Scientist: The target is the ChsH2 rubredoxin-like zinc ribbon domain-containing protein from Bacillota, possibly just one domain of it: MAIKLEKVVEKFYLSLEEGKIMGRKCPKCGNVEFPPVYACNECGNYETEWYEISGKAKLHSIVLPAALSSKPEYKKMGKFAYGEVELEEGTRLNAVVRGISKKNRAELTEKLPLNIHASIIDRDGGFKTVVFDPDEE

The starting design is an 84-residue minibinder: GKYIKFLSPMELQLYLRFLMKSNGEYSKSFLNVEAYEDKKGNIYIRVTSKGISKKVRRKIKKILQDYKEESDDEYLFFEYRFIN

Folding the sequences together gives this model.
């Protein structure tokens, strides 16, 4: 199913073309929302502001979407998992983390939380998207 | 506007959070998307919301039903849970 892009969603994707990963920060309570949303989930203030996240994060969980990695739209991501990501700004979300497969899942699970960082990658449709990659040790 | 296919829980969360805004859901509401796996290897994409009107909740349910039908993946499921 195709998702119709509205102005806020479009700006998120267009910013990725410039190498910028945009969330929104609440000027009232300081909460950073990612993915971006107009209203602050913490205090309800809807006058949030565009904010570029650092991309530094921690991975707290690993879920392997077994059949998805073979589909054409997922091909550029290679082997990947879904997981709970905590941004250094404090924001938690579920996202794609690359480099995790059945072969290394058990080892990586024992090492959670893992240091990870955001990466901008090409996706189908001529857009870019955000995934996470494990930091090198 | 342009259309894209969601590829991750993050992209789905982005779209659904925007849907809330477009329908006037501003104050003290939230929506989050998570992924989890059961013991049989089924993958669930769970949408959780709080403080969202019945009208918008029905729209979310319809969207998730459409995603399930279009996914053509017997091991991928969508759940919607809400708190008033």
């Amino acid at each position: 199913m195709a998702i119709k892009l509205e102005k806020v969603v479009e700006k998120f994707y267009l910013s990725l073309e410039e190498g910028k990963i945009m969330g929104r920060k609440c000027p009232k309570c300081g909460n950073v929302e990612f993915p971006p949303v107009y209203a602050c989930n913490e205090c309800g203030n809807y006058e949030t502001e565009w904010y570029e996240i650092s991309g530094k994060a921690k991975l707290h969980s690993i879920v392997l979407p077994a059949a998805l990695s073979s589909k054409p739209e997922y091909k550029k991501m290679g082997k990947f998992a879904y997981g709970e990501v905590e941004l250094e700004e404090g924001t938690r979300l579920n996202a794609v983390v690359r480099g995790i497969s059945k072969k290394n899942r058990a080892e990586l699970t024992e090492k959670l939380p893992l240091n990870i960082h955001a990466s901008i990658i090409d996706r189908d449709g001529g857009f870019k998207t955000v995934v996470f990659d494990p930091d090198e040790e | 506007g342009k259309y894209i296919k969601f590829l991750s829980p993050m992209e789905l969360q982005l779209y659904l959070r925007f849907l809330m805004k477009s329908n006037g859901e501003y104050s003290k509401s939230f929506l989050n998307v998570e992924a989890y796996e059961d013991k049989k290897g089924n993958i669930y994409i769970r949408v959780t919301s709080k403080g969202i009107s019945k009208k918008v909740r029905r729209k979310i349910k319809k969207i998730l039903q459409d995603y399930k039908e279009e996914s053509d993946d017997e091991y991928l499921f969508f759940e919607y849970r809400f708190i008033n």

Where does it sit?

Colleague: Its first helix lies against the target's F12, Y13 and P35. Its opening loop pairs with the target's N-terminal backbone, and its first strand runs past the target's Y82 and N94. All structures and outcomes here are computed, and none is confirmed by experiment.

Scientist: The starting design is our first incumbent, the best so far, and all mutations are in the binder. Y15 rests on the target's I3, and E37 forms a salt bridge with its R105. Do Y15->I and E37->D weaken or strengthen the predicted grip?

Colleague: They weaken it. I15 still touches the target's I3, but D37 meets its V63 and loses the bridge. Aspartate, one carbon shorter, may not reach the arginine.

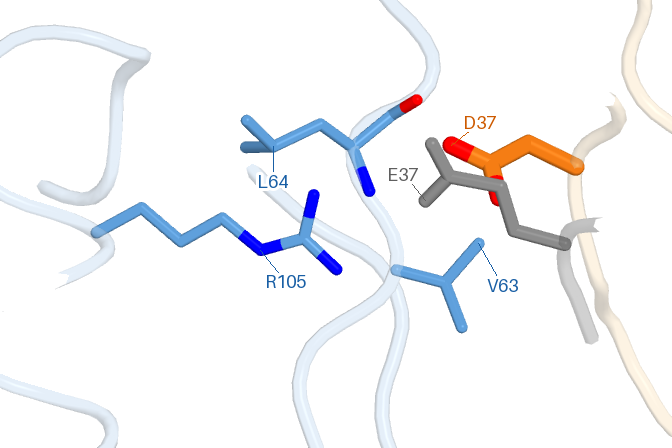
E37->D beside the target's V63, L64 and R105, with the old side chain gray, the new one orange and target residues blue. Here and below, any dashes link polar atoms that lie close in one sampled model; the description keeps to bonds found in a majority of the models.

Scientist: I4 pairs backbones with the target's I3 and contacts its Y13, R123 and F127. Y15 touches that same I3, and V33 grazes the target's N94. Would I4->P, Y15->H and V33->L beat the incumbent?

Colleague: Probably not; the variant is predicted to fall short. The pose shifts, H15 hydrogen-bonds to the target's Y13, and L33 remains marginal. P4 loses the backbone pairing, plausibly because proline has no amide hydrogen to donate.

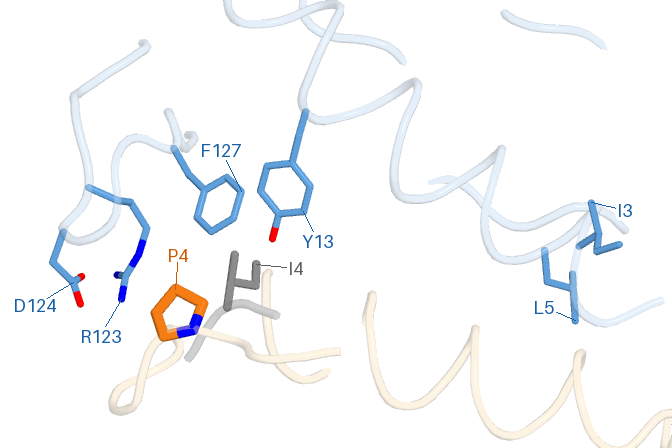
I4->P with the target's I3, Y13, R123 and F127.

Scientist: K21 lies against the target's Y38, E34 brushes its N94, and D73 skims its A67, L68 and K71. Is the effect of K21->V, E34->F and D73->Q on predicted affinity positive, negative or null?

Colleague: Negative. V21 keeps the target's Y38, F34 hardly engages, and Q73 settles on the target's L68. The binder's opening loop loses contacts, but nothing clearly ties that to one mutation.

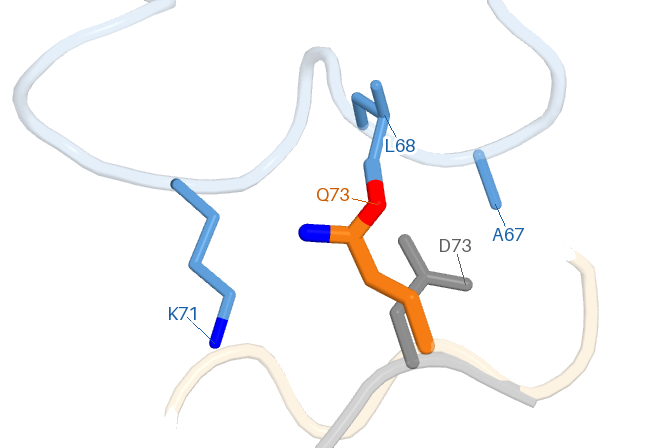
D73->Q near the target's A67, L68 and K71.

Scientist: K2 pairs backbones with the target's L5. M10 nestles among its F12, P35, L93 and V130, and A35 touches its Y82; both hydrogen-bond to its N94 through the backbone. Which way does affinity move with K2->R, M10->F and A35->I?

Colleague: Sharply downward, in the prediction. R2 has no stable partner. F10 gains the target's F34 but loses V130, I35 gains its V63, and both bonds to its N94 disappear. A rigid ring may fit this pocket less well than flexible methionine, though the other mutations could contribute.

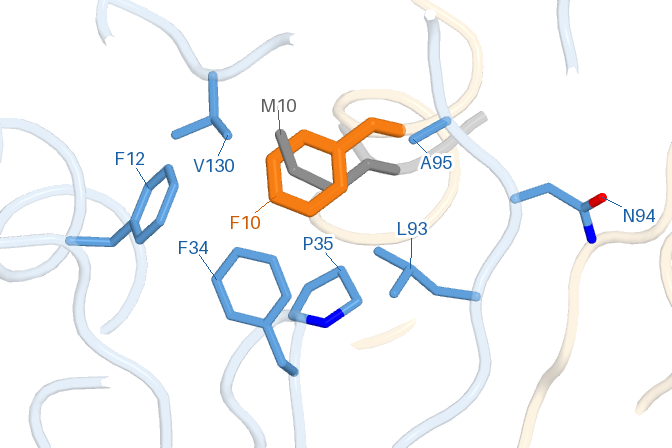
M10->F among the target's F12, F34, P35, L93 and V130.

Scientist: R17 forms a salt bridge with the target's E33, hydrogen-bonds to its P35 backbone and touches its V37. E37 pairs with the target's R105. Do R17->M and E37->Q make a better binder?

Colleague: No, a worse one is predicted. M17 retains only the target's V37, while Q37 holds its R105 by a hydrogen bond. Two charge pairs vanish together, which probably accounts for the decline.

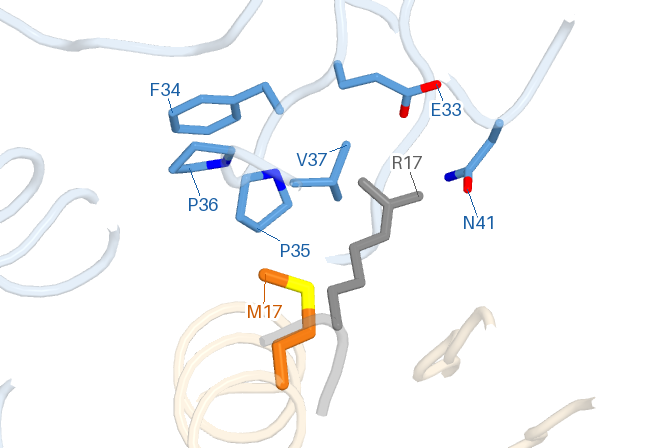
R17->M beside the target's E33, P35 and V37.

Scientist: S29 and L31 only brush the target's N41, while Y67 rests on its M1. Do S29->K, L31->N and Y67->F tighten or loosen the grip?

Colleague: The modelled grip loosens. K29 stays peripheral, N31 loses touch, and F67 keeps the target's M1. The binder's M10 slips off the target's V130, but these small changes offer no clear explanation.

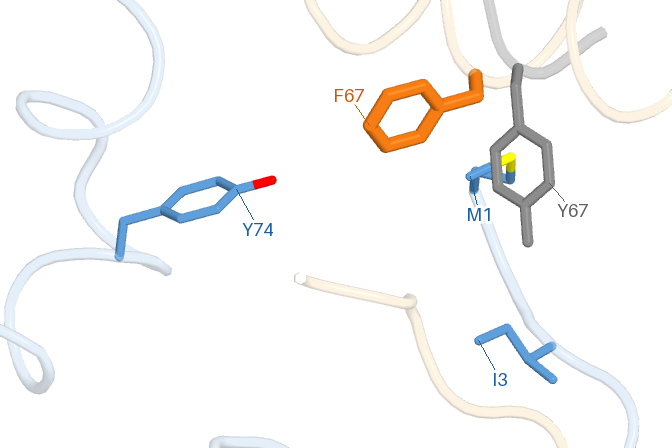
Y67->F near the target's M1, I3 and Y74.

Scientist: L14 sits among the target's V9, F12, Y13, P35 and P36. S29 grazes its N41, and I63 its M1. Would a variant with L14->K, S29->Y and I63->V outdo the incumbent?

Colleague: It is predicted to fall far short, and no reliable bound arrangement emerges. Burying lysine's charge in a hydrophobic patch is the likeliest cause, although that mutation isn't isolated.

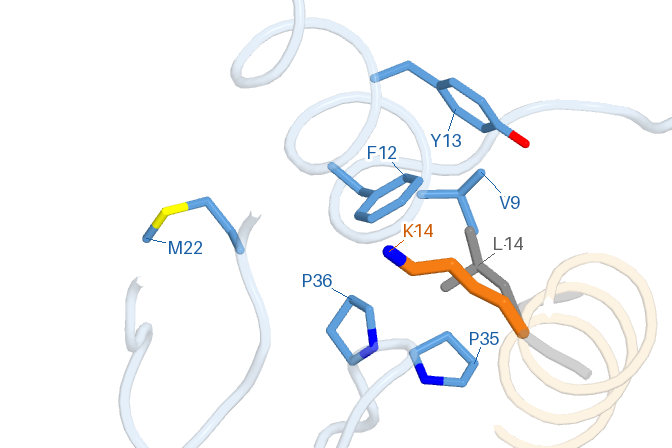
L14->K laid onto the earlier design's pose, among the target's V9, F12, Y13, P35 and P36.

Scientist: S22 has no regular target partner. A35 touches the target's Y82 and bonds through its backbone to the target's N94. What effect do S22->K and A35->V have on affinity?

Colleague: A positive one in the prediction, so both carry into the new incumbent. K22 also lacks a partner, while V35 adds the target's V63 and keeps the bond to its N94. Valine suits a strand and may fill spare room here. Isoleucine reached the same residue but lost the bond, albeit alongside other mutations.

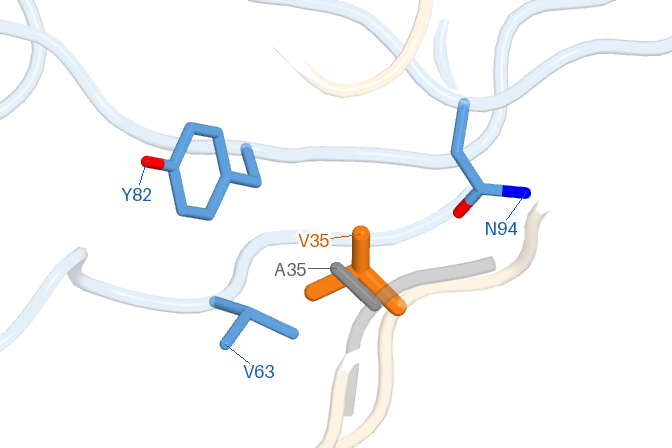
A35->V with the target's V63, Y82 and N94.

Scientist: R17 holds the target's E33, P35 and V37, K21 touches its Y38, and D73 now hydrogen-bonds to its A67 backbone. Where do R17->K, K21->F and D73->I send the predicted affinity?

Colleague: Downward. K17 preserves the salt bridge and backbone bond, and F21 spreads over the target's V37, Y38 and A39. I73 trades its hydrogen bond for contact with the target's L68. That trade may hurt, or lysine may be an imperfect substitute for arginine.

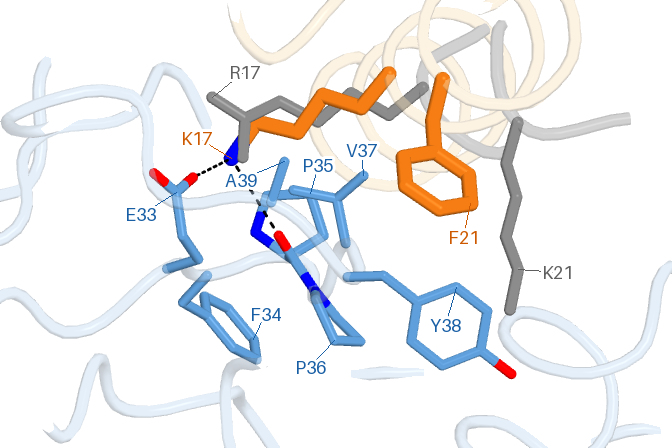
R17->K and K21->F along the target's E33, P35, V37, Y38 and A39.

Scientist: Y26 skims the target's A39, I43 rests on its V63, and S71 makes a backbone hydrogen bond with its K71. Do Y26->K, I43->V and S71->V improve the binder?

Colleague: Yes, they are predicted to, and all three join the incumbent. K26 only grazes the target's Y46. V43 touches its V63 and A66, while V71 keeps the bond and adds its L68. Compact hydrophobic side chains plausibly suit this nonpolar stretch, but the credit is shared.

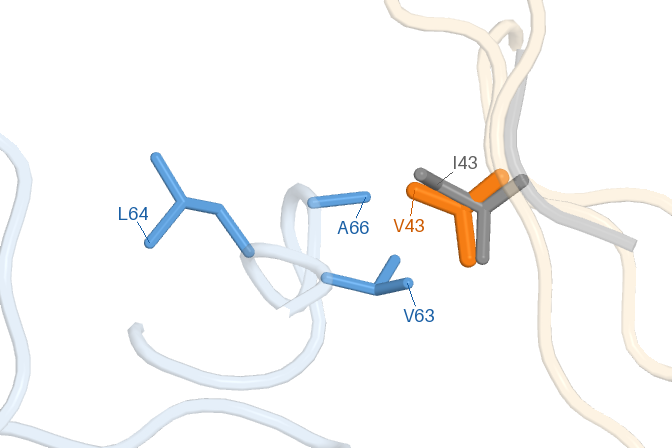
I43->V beside the target's V63, L64 and A66.

Scientist: L7 lightly touches the target's M1, I3, Y74 and R123, and K21 now lies on its V37 and Y38. Do L7->S and K21->F weaken or strengthen the grip?

Colleague: Neither; the predicted grip is essentially unchanged, so the incumbent stays. S7 hydrogen-bonds to the target's R123, and F21 touches its Y38 and Y46. Lost contacts in the binder's opening loop may offset these gains.

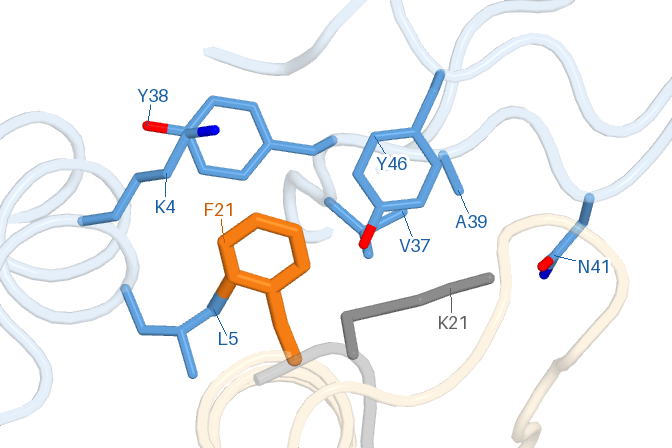
K21->F near the target's V37, Y38 and Y46.

Scientist: I4 still pairs with the target's I3, Q13 touches its P35, and F30 its N41. If built, would a variant with I4->P, Q13->S and F30->Y beat the incumbent?

Colleague: Probably not; weaker binding is expected. S13 and Y30 keep their partners, while P4 loses the backbone pairing and the target's Y13. That makes proline the main suspect.

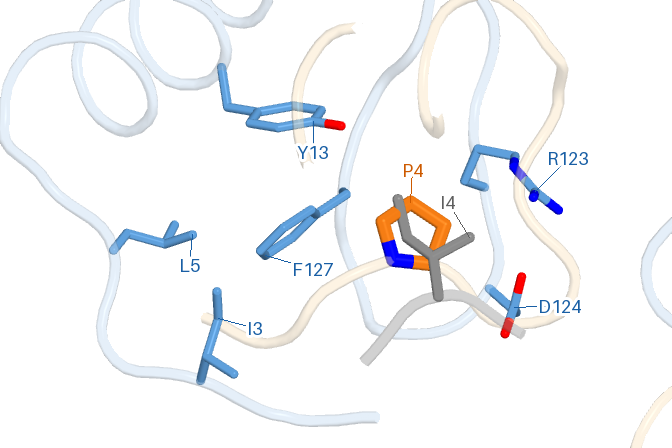
I4->P beside the target's I3, Y13, R123 and F127.

Scientist: L14 fills the patch around the target's F12 and Y13, Y15 touches its I3, and K21 its V37 and Y38. How do L14->P, Y15->H and K21->R affect predicted affinity?

Colleague: The effect is strongly negative. H15 keeps the target's I3, and R21 finds hydrogen bonds to its C40 and Y46, but P14 retains only its P35. Proline probably both vacates the patch and distorts the binder's helix.

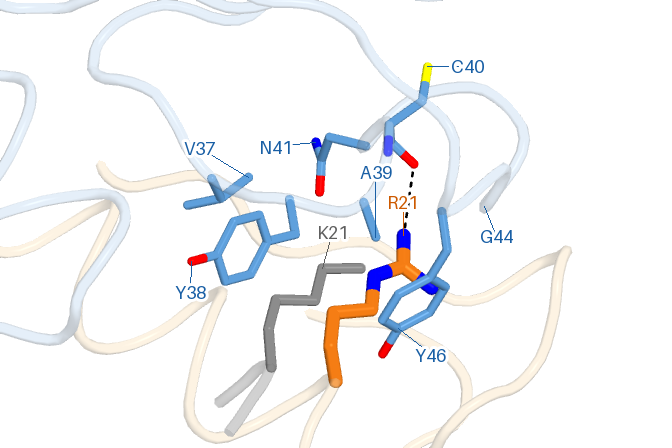
K21->R with the target's Y38, A39, C40 and Y46.

Scientist: Take I4, paired with the target's I3, and R17, bonded to its E33 and P35. Which way does affinity go with I4->P and R17->K?

Colleague: The computed affinity goes down. P4 has no lasting contact, and K17 keeps the salt bridge but drops the bond to the target's P35. Both mutations have accompanied declines before, and either could matter here.

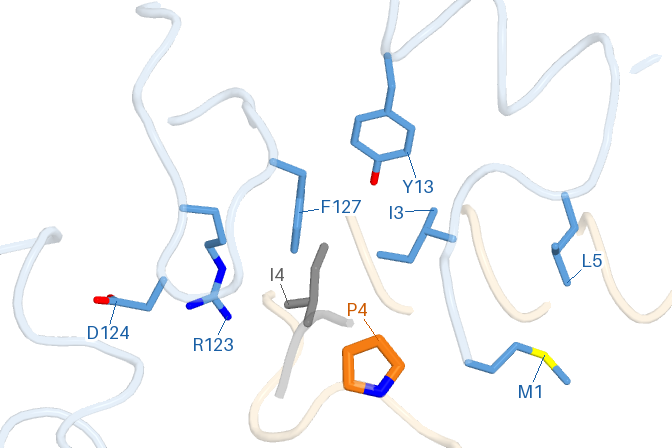
I4->P near the target's M1, I3, Y13, R123 and F127.

Scientist: K21 rests on the target's V37 and Y38, while E74 has no consistent partner. Do K21->F and E74->P make a better binder?

Colleague: No, it is predicted to be no different, and neither is kept. F21 touches only the target's Y38, and P74 stays out of contact. The ring may simply replace the packing that lysine's carbon chain supplied.

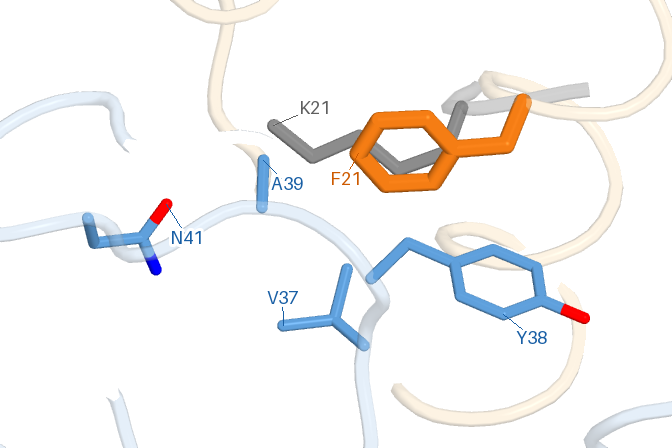
K21->F beside the target's V37, Y38, A39 and N41.

Scientist: Y3 lies against the target's I3 and K4, and K21 against its V37 and Y38. What do Y3->P and K21->F do to the grip?

Colleague: The modelled grip stays about the same, so the incumbent stands. P3 loses its contacts, and F21 meets the target's Y38 and Y46. The binder's Y3 seems dispensable, perhaps because its neighbor I4 supplies the backbone pairing.

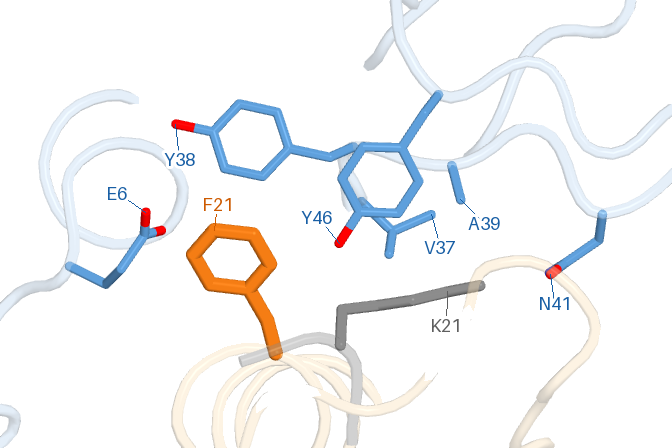
K21->F with the target's V37, Y38 and Y46.

Scientist: E25 makes a backbone hydrogen bond with the target's Y46, and L76 touches its L68. Would E25->L and L76->F bind better than the incumbent?

Colleague: Probably not; the prediction is weaker. L25 loses its bond, and F76 keeps the target's L68, while the binder's F6 loses that residue. The larger ring might disturb nearby packing, or the missing bond may matter more.

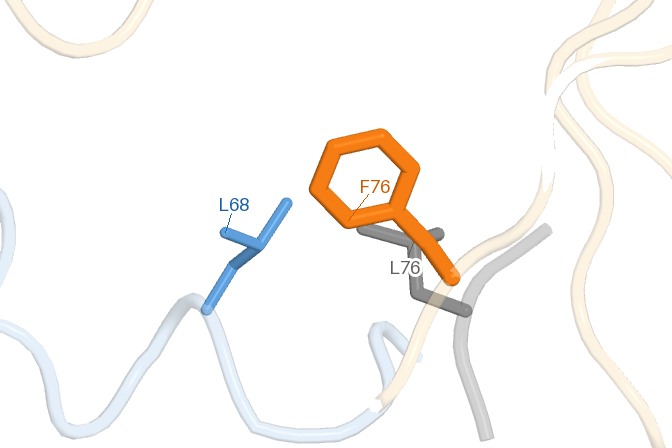
L76->F against the target's L68.

Scientist: K5 touches the target's E73 and hydrogen-bonds through its backbone to the target's R123. M10 fills the pocket beside its F12 and bonds to its N94, and V43 touches its V63 and A66. Is the effect of K5->N, M10->L and V43->M positive, negative or null?

Colleague: Negative for predicted affinity. N5 disengages, and M43 shifts onto the target's P65, A66 and Y82. L10 loses the target's F12, P35 and the N94 bond. As with phenylalanine, its shape may fit less well than methionine's unbranched chain, though neither swap is tested alone.

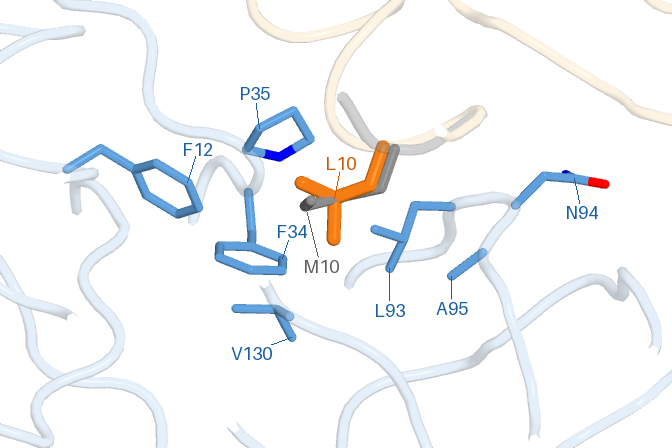
M10->L among the target's F12, F34, P35, L93 and V130.

Scientist: Which design is best overall?

Colleague: The one carrying S22->K, Y26->K, A35->V, I43->V and S71->V. It is predicted to bind far better than the start, with a confidently modelled interface: GKYIKFLSPMELQLYLRFLMKKNGEKSKSFLNVEVYEDKKGNVYIRVTSKGISKKVRRKIKKILQDYKEEVDDEYLFFEYRFIN

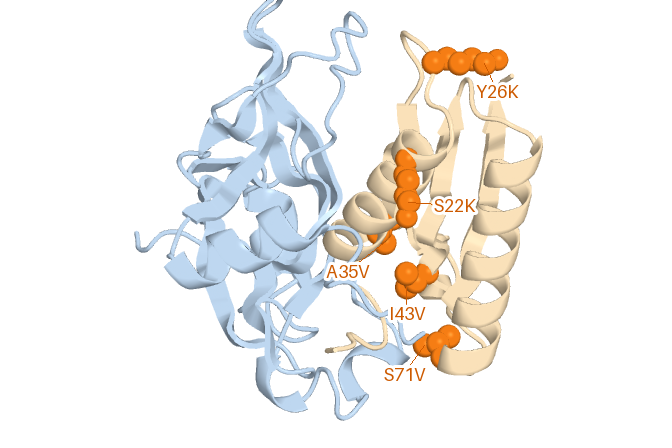
The whole final complex, with the target pale blue, the binder pale orange and side chains that differ from the start as orange spheres.

Scientist: What does this target want from a binder?

Colleague: Mutations always come in groups here, so each preference is an inference. The predictions favor a hydrophobic center on the binder's first helix: flexible M10 in the pocket formed by the target's F12, F34, L93 and V130, and L14 against its V9, Y13 and P36. Around that, they favor long charged side chains, with the binder's R17 meeting the target's E33 and the binder's E37 reaching its R105.

They also favor compact valines at binder positions 35, 43 and 71, facing the target's V63, A66, L68 and Y82, along with intact backbone bonds to its I3 and N94. Binder positions 3, 7 and 74 appear tolerant, and phenylalanine at 21 brings no evident gain. The predictions argue against charge or proline at 14, proline at 4, rings or branching at 10, and shortening or neutralizing the side chains at 17 and 37.